# Design review: a minibinder against a Saccharospirillaceae acylphosphatase

The target is an acylphosphatase from Saccharospirillaceae, and the sequence used here may represent one domain of the protein.

Target sequence: MLCMKAWVYGKVQGVGYRMYCRKRARELGVAGYAQNLPDGRVEVLMYGEEDALSAMIDSLHEGPRFSQVLGVDVERVSTGETPPQGFMTG

The binder is a 63-residue minibinder, which starts as: QFFSYADQLKWMSIRILKKTLKNIEGMLKENEGNPEARAKLIAEYYAVLAEYKRRKAEEAAAQ

In silico complex, binder last:
């Protein structure tokens, strides 16, 4: 299990991006969250198996219909003692 | 622990690498009058292209 954080930029707020992330995360067995940031980016925390995270990162670059993803910055992070158990939107 | 741009590309599928090349090409056209923006985009393009070529070579060798 790995924990990664991604910052997605482009036309990614107000286009159903966070719900798209939740749907893909559930399909892939990825826990974490997707959260709109005040600067227009979406922050995505991802916890899961390596292959699931690779597929999730691909999904972040694709995005839902009507989004335009210009890029995704990714960082490996620590989960601490309590890894996330589901995938939340905020 | 930040990934370098090249290391981040290793997490992307060939399909997304190809999409990224097309996106950068479009951004280059939109920035014809901005040499600083173009220089950054060109550097990113070559990094993505290098990884894409490496993946295509690996795909061919695995047949």
């Amino acid at each position: 299990m790995l924990c990664m954080k991604a910052w997605v930029y482009g036309k990614v707020q107000g286009v159903g991006y966070r719900m798209y992330c939740r749907k893909r995360a559930r399909e892939l067995g990825v826990a974490g969250y997707a959260q709109n940031l005040p600067d227009g980016r979406v922050e995505v925390l991802m916890y899961g198996e390596e292959d699931a995270l690779s597929a999730m990162i691909d999904s972040l670059h694709e995005g839902p219909r009507f989004s335009q993803v210009l890029g995704v910055d990714v960082e490996r992070v620590s989960t601490g003692e309590t890894p996330p158990q589901g995938f939340m939107t905020g | 622990q930040f990934f370098s741009y090249a290391d981040q590309l290793k997490w992307m599928s060939i399909r997304i690498l190809k999409k990224t090349l097309k996106n950068i090409e479009g951004m280059l056209k939109e920035n014809e009058g901005n040499p600083e923006a173009r220089a950054k985009l060109i550097a990113e393009y070559y990094a993505v292209l290098a990884e894409y070529k490496r993946r295509k070579a690996e795909e061919a060798a695995a047949q």

The site spans a target helix and the strands beside it. The helix presents E50, L53, S54, I57, D58, H61 and E62, a mix of acidic, polar and hydrophobic side chains. The strands contribute L2, M4, L70 and the stretch from V72 to R76, and a loop adds V69.

All structures here are computer models, and effects on binding are predicted from them, not measured. Each round makes a change to the incumbent, the best design so far, and is judged against it.

## The binder's loops and the start of its second helix

Round 1 makes the change S13->A in the loop after the binder's first helix, and the result is a poorer predicted binder. Alanine removes the serine hydroxyl and with it any chance of a side-chain hydrogen bond. Neither the starting design nor the variant can be placed reliably on the target, however, so the loss cannot be traced to a contact. S13 stays.

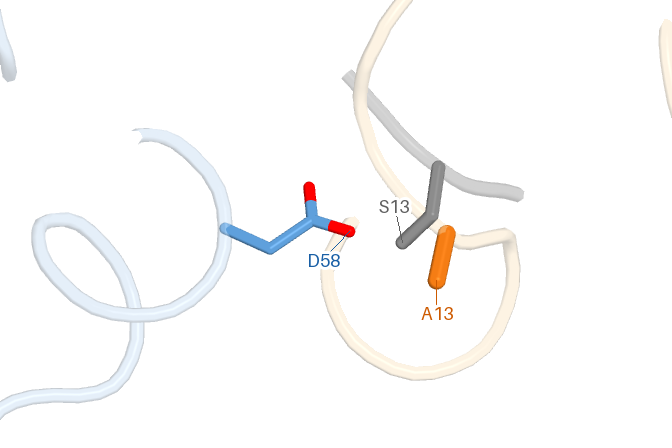
Binder change S13->A beside target D58, with the old side chain in gray, the new one in orange and target residues in blue. Each close-up shows one of several predicted models, with close polar atoms joined by dashes; only those that persist from model to model count as bonds in the text.

Round 2 tries F2->Y in the binder's N-terminal loop, and predicted affinity is about the same. Tyrosine keeps the aromatic ring and adds a hydroxyl. The binder's placement is uncertain with either residue, so there are no contacts to compare, and the incumbent keeps F2.

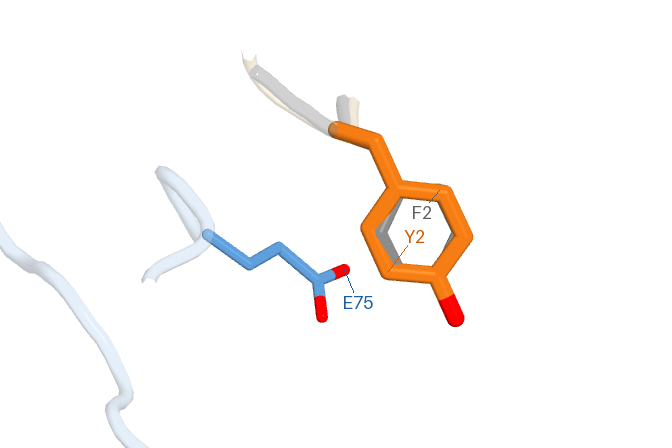
Binder change F2->Y, shown with target E75.

In round 3, I16->L in the binder's second helix makes the design less likely to bind, by the model. The two side chains are equal in size and similarly hydrophobic, but they branch at different carbons. Shape may therefore matter here, although neither version has a dependable binding geometry to support that inference. I16 is retained.

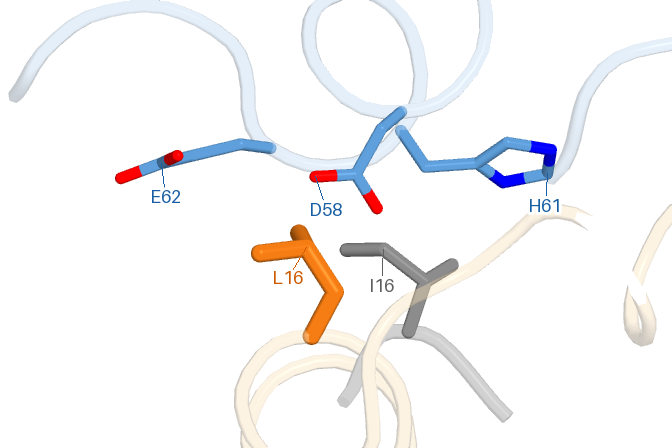
Binder change I16->L, shown with target D58, H61 and E62.

## The target's strand, from R76 to L70

Round 4 changes the binder's first residue, Q1->S, and the modelled interface improves. Where the starting design has no settled position, the variant has one, with a hydrogen bond between the backbones of binder S1 and target R76. The serine side chain takes no part in that bond, so its effect is probably indirect: a shorter residue may let the terminus lie against the strand more easily. This design becomes the incumbent.

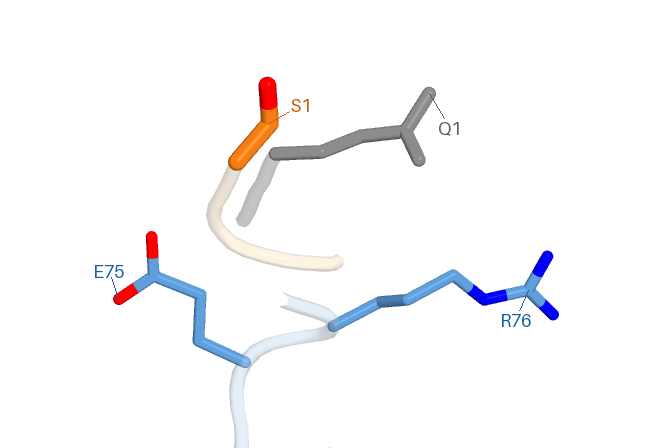
Binder change Q1->S, shown with target E75 and R76.

Round 5 puts N23->T into the binder's second helix, and predicted affinity is much higher. The asparagine makes a hydrogen bond to the backbone of target V69, whereas the threonine rests against target L70. Threonine's methyl group plausibly suits a leucine neighbour better than a polar amide does. The gain comes even though the bond between binder S1 and target R76 disappears, which suggests that this bond is dispensable. T23 is carried forward along with S1.

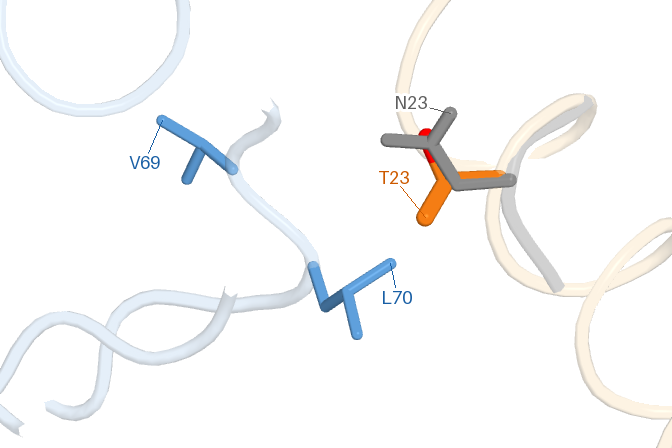
Binder change N23->T, shown with target V69 and L70.

## Around target H61, E62 and L70

With M12->T in round 6, in the loop between the binder's first two helices, the modelled interface deteriorates. Methionine lies against target H61, while threonine only grazes target I57, D58 and H61. The short, branched side chain seems unable to cover the histidine ring as the long, flexible one does. The incumbent keeps M12.

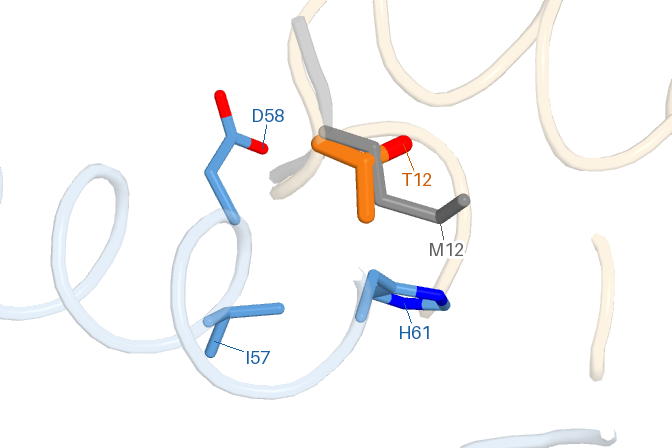
Binder change M12->T, shown with target I57, D58 and H61.

The change in round 7, R15->L in the binder's second helix, is predicted to diminish binding. Arginine forms a salt bridge with target E62, and leucine finds no lasting partner on the target. The likely cost is the loss of a long, positively charged side chain that can reach the glutamate. R15 stays.

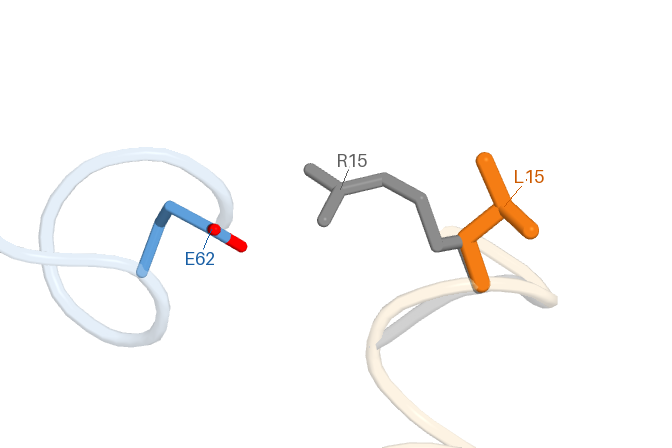
Binder change R15->L, shown with target E62.

Round 8 tries T23->D in the same binder helix and yields a far poorer predicted binder. Threonine's contact with target L70 is lost, and aspartate makes no consistent contact in its place. A carboxylate is costly to remove from water and offers a leucine little nonpolar surface, which probably explains the drop. The change is discarded.

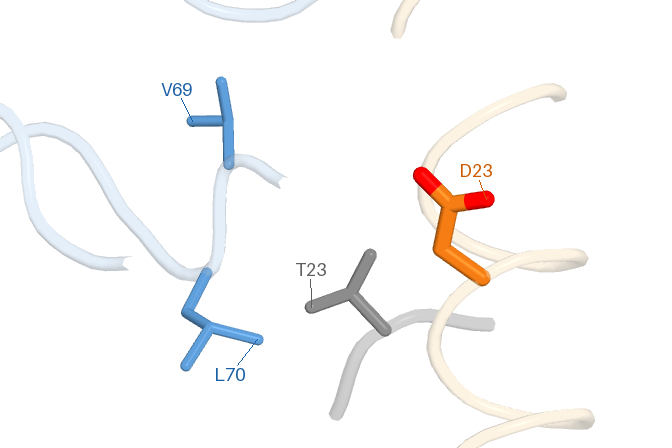
Binder change T23->D, shown with target V69 and L70.

## The binder's third helix

Round 9 introduces A57->K in the binder's third helix, leaving predicted affinity essentially unchanged. Neither alanine nor lysine is in sustained contact with the target, so the added length and charge appear to have nothing to act on. The incumbent keeps its alanine.

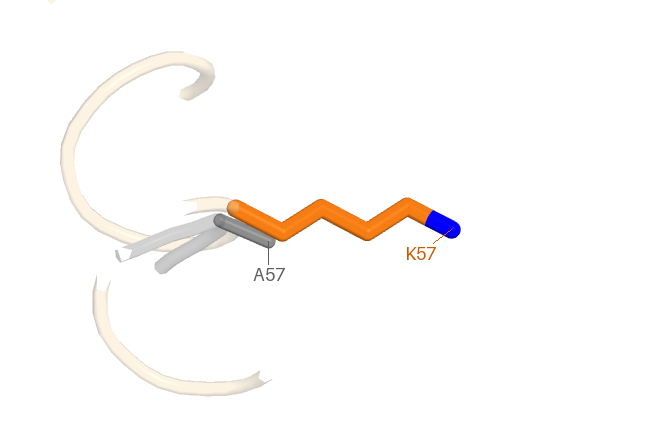
Binder change A57->K, with no target residue near enough to be drawn.

## The face of the target helix

Round 10 makes the change W11->M in the binder's first helix, and the design is far less likely to bind, by the model. Tryptophan spans L2 and M4 on a target strand and E50, L53, S54 and I57 on the target helix, while its backbone forms a hydrogen bond to S54. With methionine, the binder no longer has a well-defined position. The broad indole ring appears to be an anchor that a slim, flexible side chain cannot replace, even a hydrophobic one. W11 is retained.

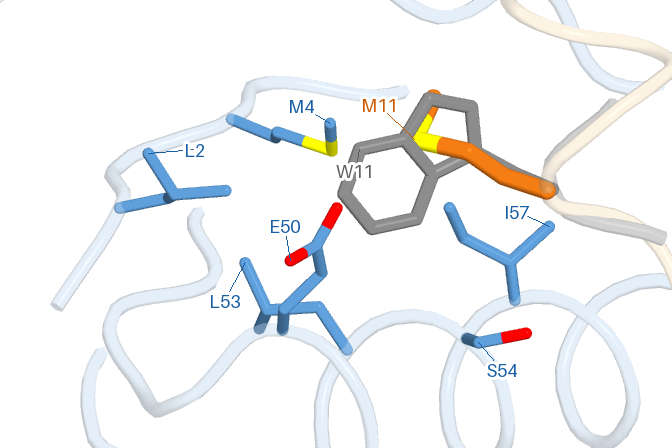
Binder change W11->M, with the variant laid onto the earlier design's pose, among target L2, M4, E50, L53, S54 and I57.

Round 11 returns to the binder's loop with M12->K, and predicted affinity is lower. Lysine preserves the packing against target H61 and adds a hydrogen bond to the backbone of target V72. Elsewhere, binder Q8 meets target D73, and binder K19 gains a hydrogen bond to the backbone of target H61 and a salt bridge with target E62.

Against those gains, binder F3 loses target M4, and binder W11 loses both its contact with target L53 and its backbone bond to target S54. A reasonable inference is that the new, mostly polar contacts do not repay the disturbance to the hydrophobic packing. M12 stays.

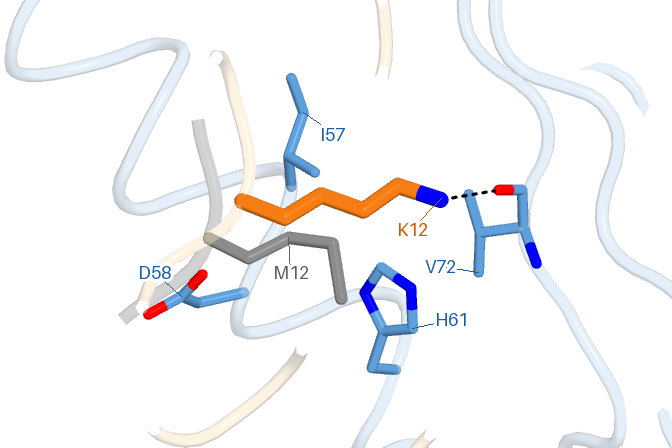
Binder change M12->K, shown with target I57, D58, H61 and V72.

In round 12, the binder change W11->Y leaves the modelled interface about as good as the incumbent's. Tyrosine still sits against target M4, E50, S54 and I57 and keeps the backbone bond to S54. It no longer reaches target L2 or L53, but it adds a hydrogen bond to E50 that may compensate. Set beside the methionine result, this suggests that the patch favors a large aromatic ring. With no clear gain, W11 remains.

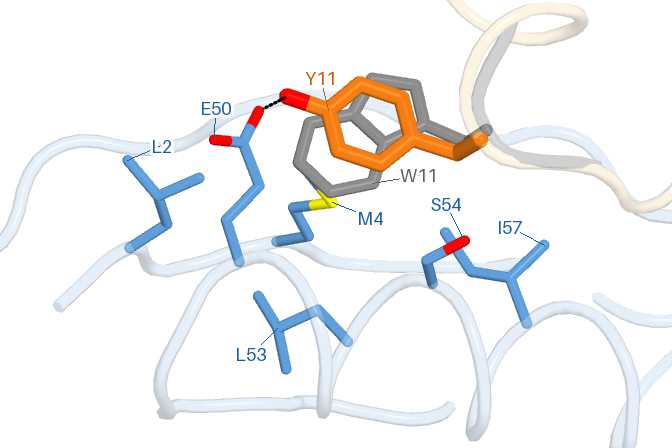
Binder change W11->Y, shown with target L2, M4, E50, L53, S54 and I57.

Round 13 places I16->H in the binder's second helix, and the modelled interface deteriorates sharply. Isoleucine nestles against target D58 and H61, whereas the histidine variant cannot be positioned with confidence. A flat, polar imidazole presumably fits this spot poorly. Since leucine also fares worse in the starting design, isoleucine's shape probably matters as well as its hydrophobicity. I16 is kept.

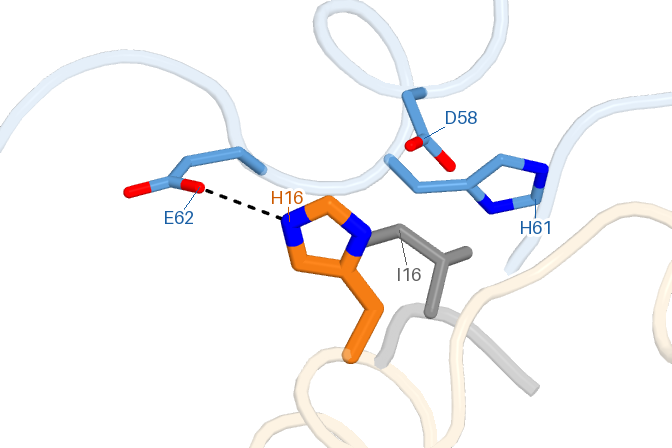
Binder change I16->H, shown with target D58, H61 and E62.

## Along the target's strands

Round 14 makes the change F3->M in the binder's N-terminal loop, which is predicted to boost binding. Phenylalanine touches target M4, V74, E75 and R76. Methionine keeps all of these but R76, and its backbone now forms a hydrogen bond to E75. The backbone bond between binder S1 and target R76 also returns. Replacing a rigid ring with a flexible chain may let the terminus settle along the strand while still covering its hydrophobic residues. M3 joins S1 and T23 in the incumbent.

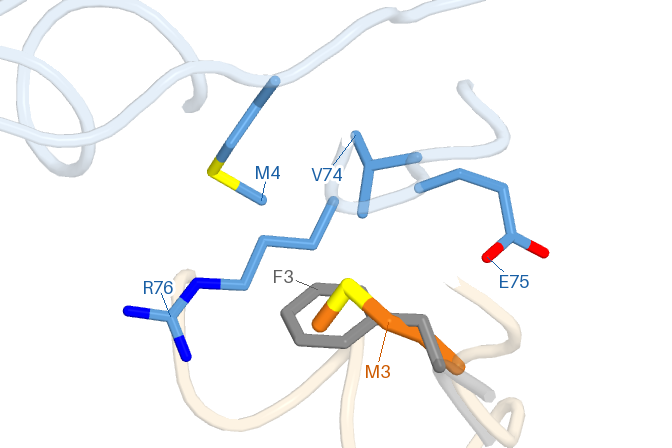
Binder change F3->M, shown with target M4, V74, E75 and R76.

Round 15 applies T23->D to this incumbent, and predicted affinity is lower. Aspartate again gives up the contact with target L70 without finding another, and this time binder M27, a helical turn away, loses L70 too. The penalty is less severe than in round 8, but both results suggest that a negative charge is ill suited to this patch. T23 stays.

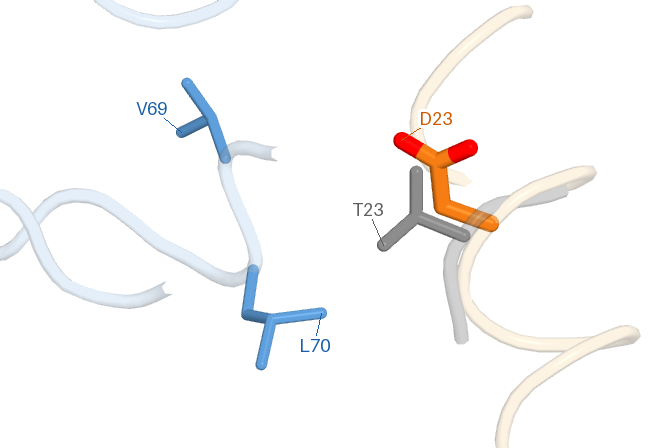
Binder change T23->D, drawn alongside target V69 and L70.

Round 16 tries F2->H in the binder's N-terminal loop, and the design is about as likely to bind, by the model. Both residues form a hydrogen bond to target E75 through their backbone, and histidine adds one from its side chain. That bond may bring little because water competes for the same groups. The incumbent keeps F2.

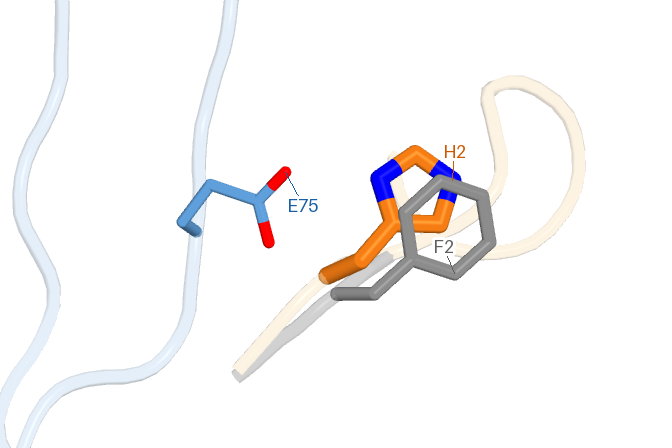
Binder change F2->H, shown with target E75.

## The interface as a whole

The best design carries Q1->S, F3->M and N23->T. It is a far better predicted binder than the starting design, and its interface is modelled with confidence.

Final sequence: SFMSYADQLKWMSIRILKKTLKTIEGMLKENEGNPEARAKLIAEYYAVLAEYKRRKAEEAAAQ

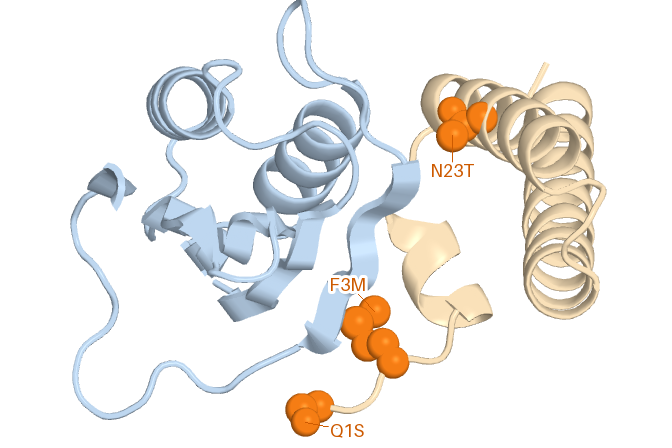
The whole final complex, with the target in pale blue, the binder in pale orange and the side chains that differ from the start as orange spheres.

The predictions favor a large aromatic residue at binder position 11, lying across the target helix and the neighbouring strand. Tryptophan and tyrosine do about equally well. Further along the target helix, they favor binder M12 against H61, binder I16 against D58 and H61, and the positive charge of binder R15 opposite E62. Binder S13 forms hydrogen bonds to target D58 through both backbone and side chain in the final model, which may explain why serine is preferred to alanine.

At target L70, the favored partner is a small, uncharged side chain with some nonpolar surface, as binder T23 provides, with binder M27 alongside. Near target V74 to R76, the models prefer a binder N-terminus whose backbone can bond to the strand, with a small serine at position 1 and a flexible, hydrophobic methionine at position 3. Binder Q8 also touches target V74 and bonds to its backbone, though no round tests it.

The predictions argue against removing the aromatic ring at binder position 11, and against threonine or lysine at 12, alanine at 13, leucine at 15, leucine or histidine at 16, and aspartate at 23. Binder positions 2 and 57 tolerate the changes tried. Extra polar contacts do not by themselves raise predicted affinity, and they appear to be a poor trade when they cost hydrophobic packing.